# Reading an antibody interface with ribosomal protein uS8

The target is bacterial small ribosomal subunit protein uS8.

Target sequence: MVTDPIGDMLIQIKNAYLARKKTVILPHSKMKEYLAKILKAEGYLSDIHVNGEDPKHDLELHLVYNNSEPALTDLKRKSKPGLRVYVGAGSIPMVVGGMGVAILSTSKGIMTGREAKKLKIGGELLCEVW

Starting antibody Fv, with VH and VL each numbered sequentially: VH: QVQLVQSGAEVKKPGASVKVSCKASGYKIKDKAANWVRQAPRQGLEWMGMIVLNRDGTRYAQKFKDRVTMTRDTSTSTVYMELSSLRSEDTAVYYCARLYLESPDNKGTYWGQGTLVTVSS VL: DIVMTQTPLSLSVTPGQPASISCRSSESLLYGNGKTYLYWYLHKPGQPPQLLIYLVSNRYSGVPDRFSGSGSGTDFTLKISRVEAEDVGVYYCMQVDWDSSTFGGGTKVEIK

Predicted starting complex, target first:
Amino acid sequence: MVTDPIGDMLIQIKNAYLARKKTVILPHSKMKEYLAKILKAEGYLSDIHVNGEDPKHDLELHLVYNNSEPALTDLKRKSKPGLRVYVGAGSIPMVVGGMGVAILSTSKGIMTGREAKKLKIGGELLCEVW
Amino acid sequence: QVQLVQSGAEVKKPGASVKVSCKASGYKIKDKAANWVRQAPRQGLEWMGMIVLNRDGTRYAQKFKDRVTMTRDTSTSTVYMELSSLRSEDTAVYYCARLYLESPDNKGTYWGQGTLVTVSS
Amino acid sequence: DIVMTQTPLSLSVTPGQPASISCRSSESLLYGNGKTYLYWYLHKPGQPPQLLIYLVSNRYSGVPDRFSGSGSGTDFTLKISRVEAEDVGVYYCMQVDWDSSTFGGGTKVEIK
């Protein structure tokens, strides 16, 4: 059921963009919050709100549209619970000629492929976004 | 077919700023990025930066990062490059462009006609 | 930023003879998606630059088959099997990176 929380979050974001929604509300977790912060920094989300009080928190994500055009074109979940994908620093993929983003889980946290390359570290390739 | 139409030539004094526009003609800009490239007299091509068009993202060459700002207006299919604190060595032809082909579904490469910016005292 | 070193600075070529232009990068241009982001452009007088070769060796639409690109890692070559008068101009290699793109210094090709 909830065997891939990151994959579920990504699917909900993609579906919300396809439906032209303004927001997505998800059950909160620190992992989802970290991923959402990267998506915001890269321009795929405009804002992030953590609502509620312990133990019930929601993660509210605000989508980005420019003149009715979504900021997100597509995304691809790479590493999955049933098939993990790991890359070294020299094997981090370029996403759509550098216009997209690879997102990794590394020993130093969740970060973009660009950041991981600068740190000369690899990790689990979570997704590609463009 | 897509054409990129740039704003006209400009003459500026040292210390001023210039803002060059680039509009896609006959087609809405749905490409992932627009690049800015310049060529000073008797010099080679020099990449200045790019702006990602579907979201808020820019990348600037290290040489220009403190003086250049690139913006977009997707409602008018227009991108802008602003260069501040102009010097005489900034005299150049400035191009907007889509520089490379990534996949079979790309819409090809194309360049604006160029905009001459002259910086003189 | 990745440095692109291009040689020679100029070529004077008898029509019908071959030409070869070298480009060397300070870092590998191969990425984890299996692609090598190296491009060749021609800048003719009075025209905007035009793409000749993308991703090392692929000819862009409308580019004659006398143009070929090759190389890997950090070393790349553009060859013109038989130079024609219309090939006059300045040739540039270009790389694409996550943060920036970089042109080589250019190679001017003239007819003798």
């Amino acid at each position: 059921m909830v065997t891939d929380p990151i994959g579920d979050m990504l699917i909900q974001i993609k579906n919300a963009y396809l439906a032209r929604k303004k927001t997505v509300i998800l059950p909160h977790s620190k992992m989802k919050e970290y991923l959402a912060k990267i998506l915001k920094a890269e321009g795929y989300l405009s804002d992030i709100h953590v609502n509620g009080e312990d133990p019930k928190h929601d993660l509210e994500l605000h989508l980005v549209y420019n003149n009715s055009e979504p900021a997100l074109t597509d995304l691809k979940r790479k590493s999955k619970p049933g098939l993990r994908v790991y890359v070294g620093a020299g094997s981090i993929p370029m996403v759509v000629g550098g216009m997209g983003v690879a997102i990794l889980s590394t020993s130093k946290g969740i970060m973009t492929g660009r950041e991981a390359k600068k740190l000369k570290i690899g990790g689990e390739l979570l997704c590609e976004v463009w | 077919q897509v054409q990129l139409v740039q704003s006209g030539a400009e003459v500026k004094k040292p210390g001023a700023s210039v803002k060059v526009s680039c509009k896609a003609s006959g087609y809405k800009i749905k490409d992932k990025a627009a690049n800015w490239v310049r060529q000073a007299p008797r010099q080679g091509l020099e990449w200045m930066g790019m702006i990602v068009l579907n979201r808020d993202g820019t990348r600037y060459a290290q040489k220009f990062k403190d003086r250049v700002t690139m913006t977009r207006d997707t409602s008018t299919s227009t991108v802008y490059m602003e260069l501040s604190s102009l010097r005489s060595e900034d005299t150049a032809v400035y191009y907007c462009a889509r520089l490379y082909l990534e996949s079979p579904d790309n819409k090809g490469t194309y360049w604006g006609q160029g905009t001459l910016v002259t910086v003189s005292s | 930023d990745i440095v692109m070193t291009q040689t020679p600075l100029s070529l004077s070529v008898t029509p019908g003879q071959p030409a070869s232009i070298s480009c060397r990068s300070s870092e590998s241009l191969l990425y984890g998606n299996g692609k090598t982001y190296l491009y060749w452009y021609l800048h003719k007088p009075g025209q905007p630059p035009q793409l000749l070769i993308y991703l090392v060796s692929n000819r862009y639409s409308g580019v004659p088959d006398r143009f070929s690109g090759s190389g890997s890692g950090t070393d790349f070559t553009l060859k013109i099997s038989r130079v024609e008068a219309e090939d006059v101009g300045v040739y540039y290699c270009m790389q694409v990176d996550w943060d920036s793109s970089t042109f080589g210094g250019g190679t001017k090709v003239e007819i003798k």

Every structure and binding outcome here is a computed prediction, and nothing was measured.

## 1. VL Trp98Phe

The first design carries VL Trp98Phe, in CDR-L3, and it ranks higher than the start. Tryptophan lies against target Ile92, Met94, Arg114 and Lys117. Phenylalanine keeps those neighbors and adds target Pro93. Elsewhere, salt bridges form between VH Arg55 and target Glu42, and between VL Glu27 and target Lys117.

The smaller ring probably settles more easily on this patch, where hydrophobic residues meet the long carbon stems of arginine and lysine. This becomes the working design.

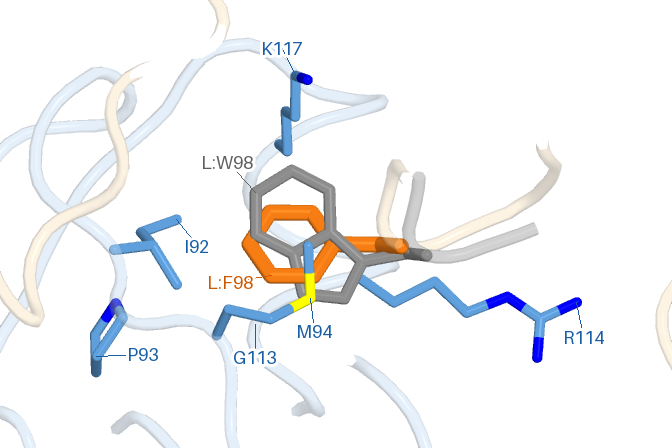
VL Trp98Phe, with the old side chain in gray, the new one in orange, and target residues including Ile92, Pro93, Met94, Arg114 and Lys117 in blue. The close-ups each come from a single predicted structure, whose polar contacts are dashed; the text goes by what most predictions agree on, which may be fewer bonds.

## 2. VL Phe98Tyr

With VL Phe98Tyr, computed binding goes down. Tyrosine makes a hydrogen bond to the backbone of target Ile92 but gives up Pro93, and VL Tyr37 comes away from target Gly97.

A new hydrogen bond need not pay for itself, since a polar group must shed water to make it. Tryptophan and tyrosine both miss target Pro93, which suggests that a plain, nonpolar ring fits better. VL Phe98 stays.

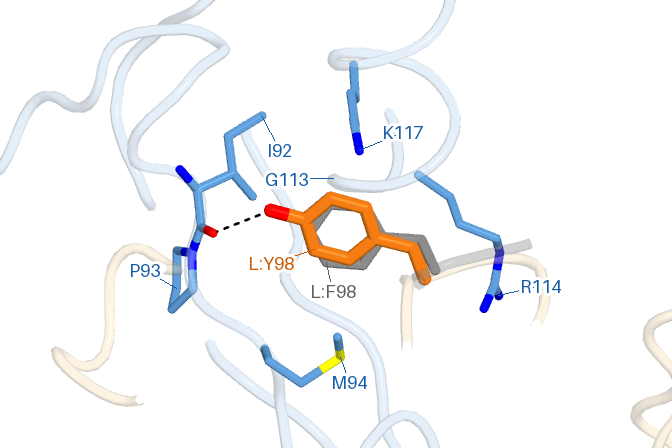
VL Phe98Tyr beside target Ile92, Pro93, Met94, Arg114 and Lys117.

## 3. VL Tyr31Asn + Asp97Pro + Asp99Thr

Combining VL Tyr31Asn + Asp97Pro + Asp99Thr brings a large predicted loss. In CDR-L3, Asp97 pairs with target Lys117, and Asp99 with target Arg114 and Lys118. Their neutral replacements hardly reach the target. In CDR-L1, Asn31 picks up target Pro93 and a hydrogen bond to the Met94 backbone, but VL Gly32 loses its backbone bond to target Ile92, and VL Glu27 loses its salt bridge.

Removing acids that face a basic helix is a likely cause, although the swaps cannot be judged separately. None is kept.

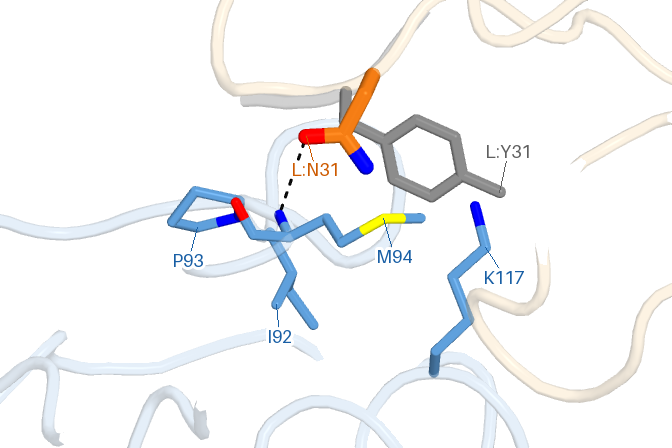
VL Tyr31Asn near target Ile92, Pro93, Met94 and Lys117.

## 4. VH Gly57Val + Arg59Asn + Pro104Met

The set VH Gly57Val + Arg59Asn + Pro104Met is favored by the calculation. In CDR-H2, Val57 rests against target Glu42, where glycine has no lasting contact. Asn59 gives up the arginine's hydrogen bond to the target Gly98 backbone, but also takes a positive charge away from target Arg114. Position 104, in CDR-H3, has no steady partner before or after. VL Tyr31 gains a hydrogen bond to target Lys117.

Added packing and reduced repulsion are both plausible, but no single swap can take the credit. All three enter the working design.

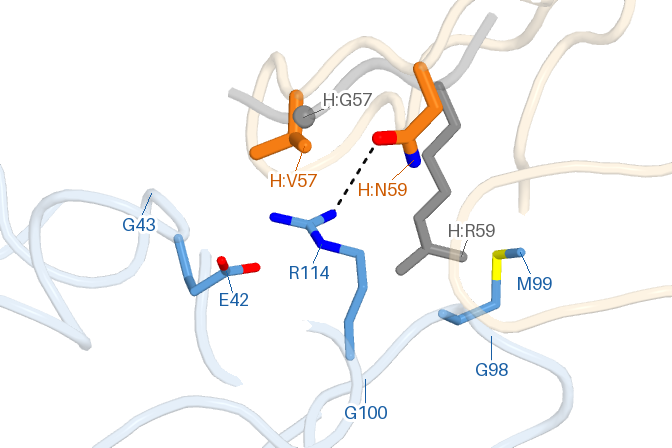
VH Arg59Asn + Gly57Val with target Glu42, Gly98, Met99 and Arg114.

## 5. VH Val52Ile + Asn59Arg + Leu101Gln

After VH Val52Ile + Asn59Arg + Leu101Gln, computed binding is about the same. Ile52, in CDR-H2, grazes target Met99 as valine does, along with Gly98. Gln101, in CDR-H3, only just reaches target Met99. The restored VH Arg59 again sits near target Arg114, but now forms a salt bridge with target Glu42.

Attraction may offset repulsion here, which cautions against explaining design 4 by arginine removal alone. The working design is unchanged.

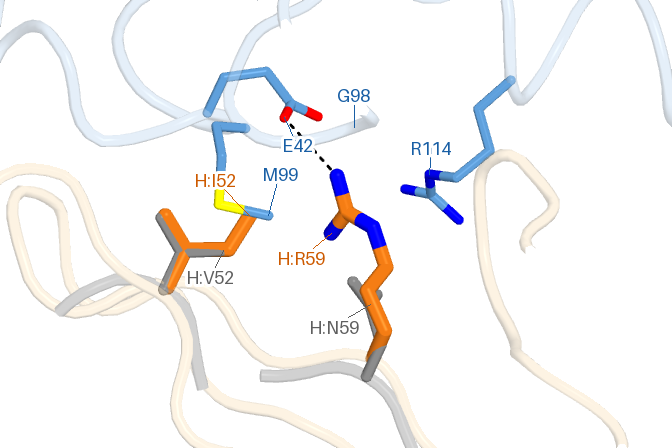
VH Asn59Arg + Val52Ile with target Glu42, Gly98, Met99 and Arg114.

## 6. VH Val52Ile

On its own, VH Val52Ile is predicted to be harmless, with no clear gain. The extra carbon still leaves only a glancing touch on target Gly98 and Met99. The hydrogen bond from VL Tyr31 to target Lys117 disappears without evident cost, so it probably contributes little. Valine is retained.

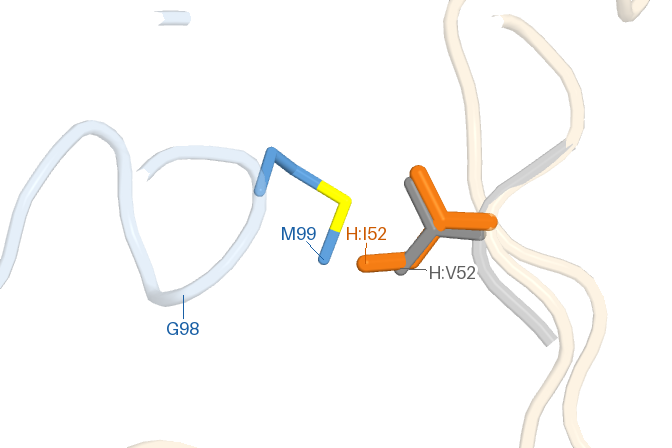
VH Val52Ile next to target Gly98 and Met99.

## 7. VH Ala33Gly + Val52Ile + Asn59Arg

The design with VH Ala33Gly + Val52Ile + Asn59Arg ranks about level with the working design. Removing the Ala33 methyl group in CDR-H1 loosens contact with target Met99, while VH Ile52 and Met50 now press against that methionine. VH Arg59 again pairs with target Glu42 close to Arg114, and VH Lys32 gains a hydrogen bond to target Thr73.

Packing around target Met99 seems to be redistributed with no net benefit. These swaps are not carried forward.

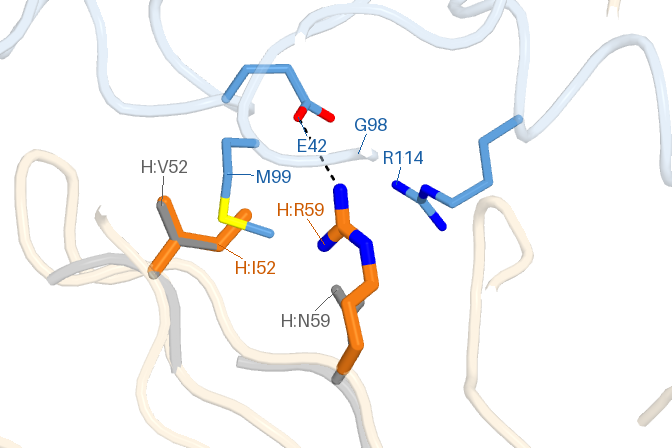
VH Asn59Arg + Val52Ile facing target Glu42, Gly98, Met99 and Arg114.

## 8. VL Asn33Arg

The swap VL Asn33Arg, in CDR-L1, is predicted to be harmful. Asparagine nestles against target Pro93 and Met94 and hydrogen-bonds to the Met94 backbone. Arginine abandons these contacts for a salt bridge with target Glu128, which also puts it near the positive target Lys78. VL Glu27 loses its pairing with target Lys117.

A short amide matched to exposed backbone appears to be worth more than a salt bridge in mixed-charge surroundings. VL Asn33 remains.

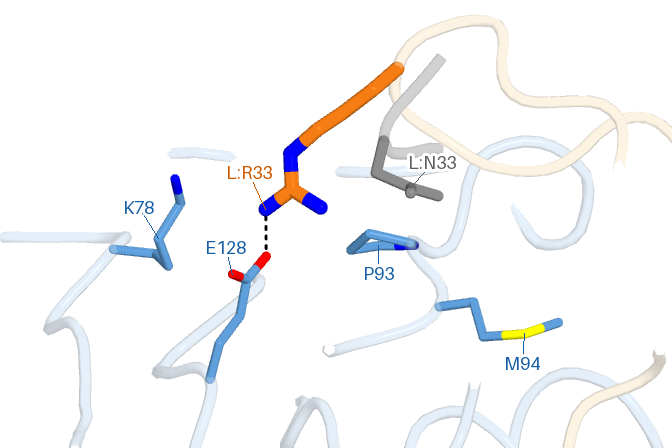
VL Asn33Arg with target Lys78, Pro93, Met94 and Glu128.

## 9. VL Tyr31Leu + Tyr37Asp + Val96Thr

With VL Tyr31Leu + Tyr37Asp + Val96Thr, computed binding goes down sharply. In the working design, both CDR-L1 tyrosines lean on target Met94, and Val96 of CDR-L3 brushes it. The altered antibody cannot be placed reliably on the target, so there are no new contacts to interpret.

Stripping aromatic rings from around a methionine and adding a charge could be costly, but that is an inference from the old structure alone. The design is set aside.

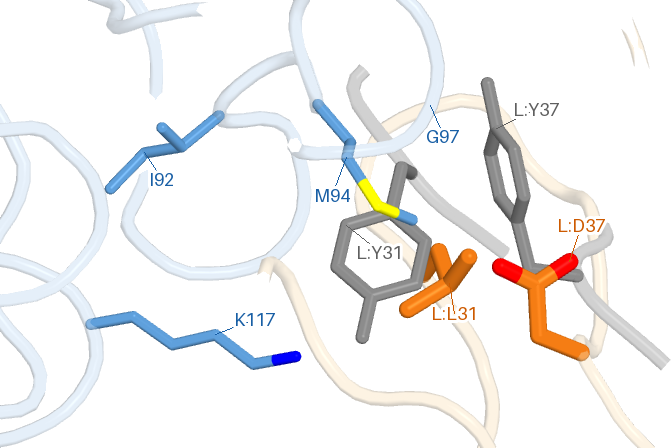
VL Tyr31Leu + Tyr37Asp with target Ile92, Met94, Gly97 and Lys117.

## 10. VH Lys30Gln + VL Gly32Leu + VL Asp97Tyr

Together, VH Lys30Gln + VL Gly32Leu + VL Asp97Tyr are strongly disfavored by the calculation. VL Leu32 touches target Ser91 in place of glycine's backbone hydrogen bond with target Ile92, and neighboring VL Asn33 loses its hold on target Pro93 and the Met94 backbone. VL Tyr97 still meets target Lys117 but cannot form a salt bridge. The CDR-H1 swap removes only faint contacts with target Glu69 and Thr73.

A displaced CDR-L1 and a lost charge pair are the likeliest explanations. The working design stands.

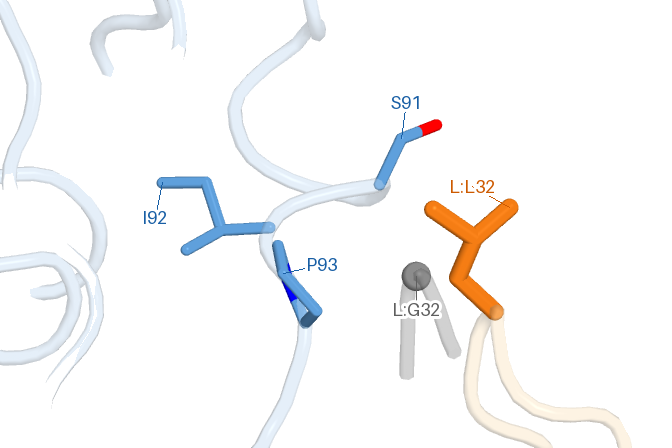
VL Gly32Leu alongside target Ser91, Ile92 and Pro93.

## 11. VH Met50Tyr + VL Gly32Thr + VL Asn33Val

This design, VH Met50Tyr + VL Gly32Thr + VL Asn33Val, ranks far lower. In CDR-H2, Tyr50 makes fuller contact with target Met99 than methionine does and bonds to the target Gly98 backbone. However, VL Thr32 trades the bond with target Ile92 for contact with Ser91, and VL Val33 has no steady partner. VH Val57 also leaves target Glu42, and the VL Glu27 salt bridge breaks.

Whatever the tyrosine offers, it apparently cannot make up for CDR-L1 releasing the target backbone. All three swaps are dropped.

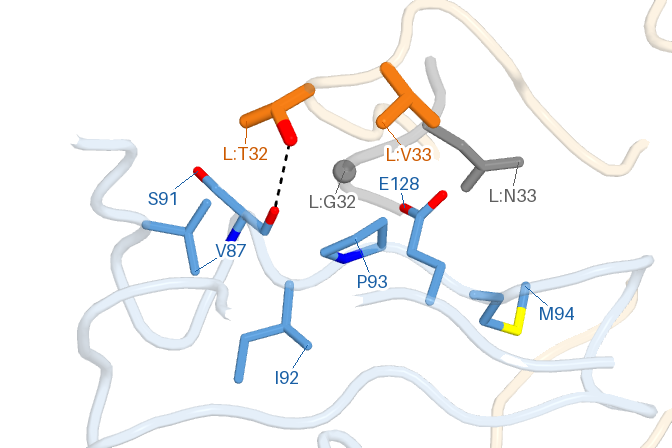
VL Gly32Thr + Asn33Val near target Ser91, Ile92, Pro93 and Met94.

## 12. VH Arg55Gly + VH Glu102Asp + VL Tyr31Phe

Introducing VH Arg55Gly + VH Glu102Asp + VL Tyr31Phe gives a large predicted loss. Arg55, in CDR-H2, forms a salt bridge with target Glu42, lies across target Gly43 and Tyr44, and hydrogen-bonds to Tyr44 and the backbones of target Glu42 and Met99. Glycine keeps just a trace of the Gly43 contact, and adjacent VH Asn54 switches its bonding from target Asn66 and Ala71 to Glu42.

Asp102 in CDR-H3 preserves the glutamate's contacts, and VL Phe31 stays on target Met94, though without the bond to Lys117. The missing arginine is thus the main suspect, but it is not tested alone. Nothing is kept.

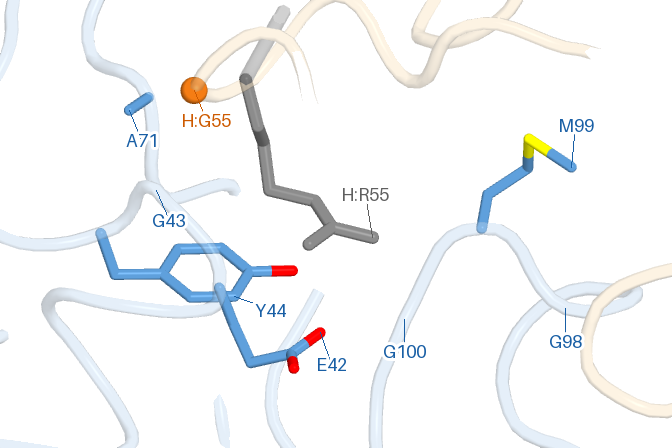
VH Arg55Gly with target Glu42, Gly43, Tyr44 and Met99.

## 13. VH Asn54Pro + VH Glu102Asp + VL Gly32Ser

For VH Asn54Pro + VH Glu102Asp + VL Gly32Ser, computed binding goes down steeply. Pro54, in CDR-H2, retains the backbone bond to target Asn66 but loses the hydrogen bond to target Ala71. VH Asp102 again holds target Val96 and Gly97. VL Ser32 bonds to target Ser91 instead of Ile92, while VL Asn33 slips off target Pro93 and VL Glu27 and Tyr31 release target Lys117.

Even a small side chain at VL position 32 may shift the loop, though the other swaps could share the blame. The working design continues as before.

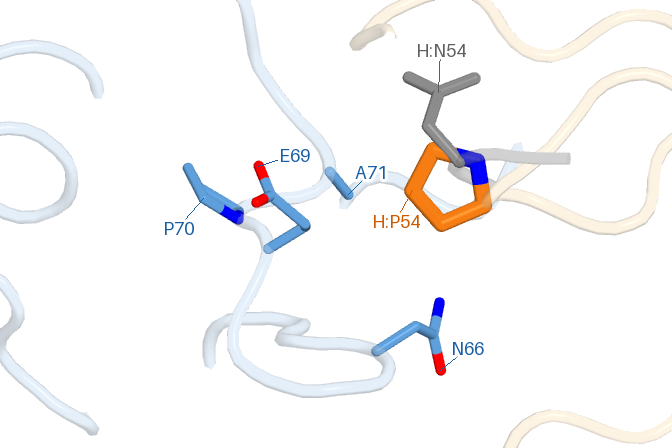
VH Asn54Pro beside target Asn66, Glu69, Pro70 and Ala71.

## 14. VH Ser103Gly

The CDR-H3 swap VH Ser103Gly leaves the ranking essentially unchanged. Neither residue makes lasting contact with the target, which fits that indifference. As in design 6, VL Tyr31 loses its hydrogen bond to target Lys117 with no clear penalty. Serine stays.

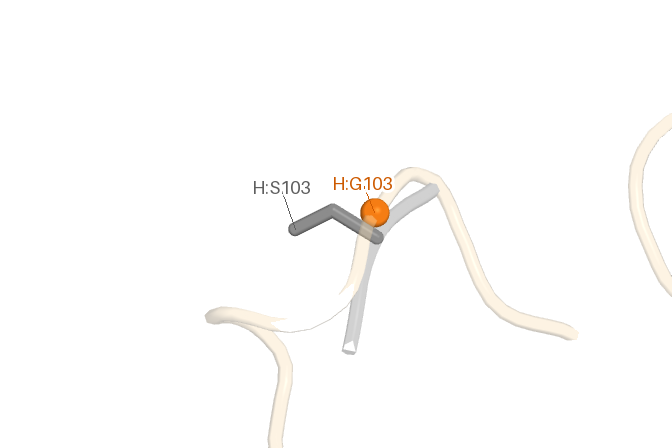
VH Ser103Gly, with no target residue close enough to be drawn.

## 15. VH Arg55Lys + VL Tyr31Met + VL Phe98Ile

The combination VH Arg55Lys + VL Tyr31Met + VL Phe98Ile is predicted to be very harmful. Lysine keeps target Gly43 and Tyr44 but loses the Glu42 salt bridge and the bonds to the target backbone. Its single amine probably cannot reproduce the flat array of donors on arginine.

VL Ile98 holds target Ile92 and Arg114 but no longer covers Pro93, Met94 or Lys117. VL Met31 remains on target Met94, while VL Gly32 loses its bond to target Ile92. With both chains disturbed, the cost cannot be assigned to one swap, and none is adopted.

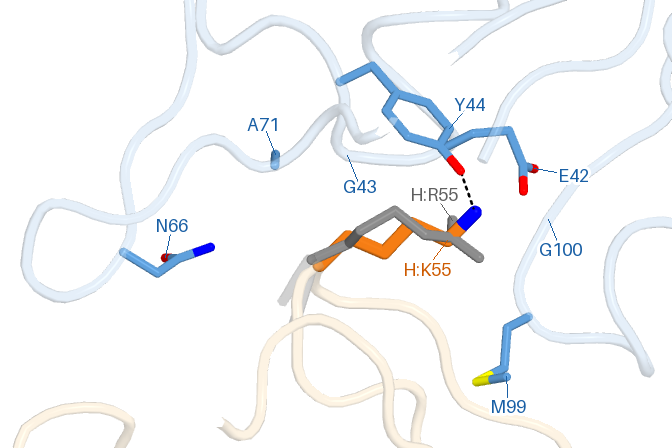
VH Arg55Lys among target Glu42, Gly43, Tyr44 and Met99.

## The resulting antibody

The best overall is design 4, which carries VL Trp98Phe together with VH Gly57Val + Arg59Asn + Pro104Met. It ranks far higher than the start, and its interface is predicted with confidence.

Final sequence: VH: QVQLVQSGAEVKKPGASVKVSCKASGYKIKDKAANWVRQAPRQGLEWMGMIVLNRDVTNYAQKFKDRVTMTRDTSTSTVYMELSSLRSEDTAVYYCARLYLESMDNKGTYWGQGTLVTVSS VL: DIVMTQTPLSLSVTPGQPASISCRSSESLLYGNGKTYLYWYLHKPGQPPQLLIYLVSNRYSGVPDRFSGSGSGTDFTLKISRVEAEDVGVYYCMQVDFDSSTFGGGTKVEIK

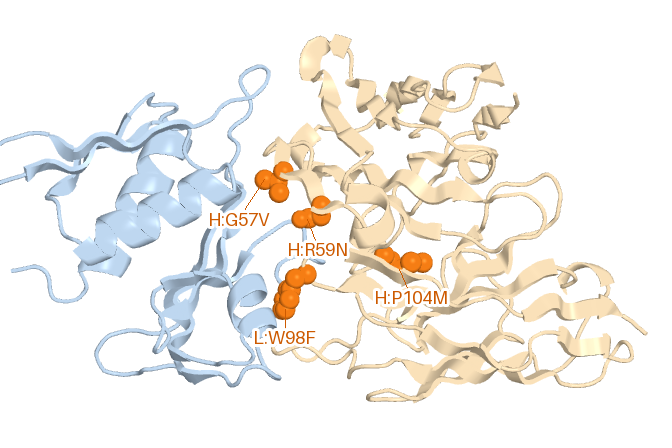
The whole final complex, with the target in pale blue, the binder in pale orange, and side chains that differ from the start as orange spheres.

## What uS8 wants from a binder

The predictions favor aromatic cover over target Ile92, Pro93 and Met94. Phenylalanine at VL 98 outranks both tryptophan and tyrosine, and VL Tyr31 and Tyr37 add packing on the methionine. The backbone of that stretch is best met by glycine at VL 32 and a short amide, asparagine, at VL 33. Beside it, the favored designs keep acids at VL 27, 97 and 99, facing target Arg114, Lys117 and Lys118.

On VH, the calculation favors keeping Arg55 against target Glu42, Gly43 and Tyr44, flanked by polar Asn54 and small, hydrophobic Val57. VH Tyr100 and Glu102 meet the target loop at Val96 and Gly97, and framework VH Arg72 bonds to target Asn66. VH positions 33, 52, 59, 101 and 103 appear to tolerate the swaps tried.

The predictions disfavor designs that add a side chain at VL 32, replace VL Asn33 or VH Arg55, remove the CDR-L3 acids, or strip the rings around target Met94. Apart from VL Asn33Arg, those warnings rest on combined swaps, so they are less certain for any one position. Across these designs, a new contact does not appear to repay the loss of CDR-L1's hydrogen bonds to the target backbone.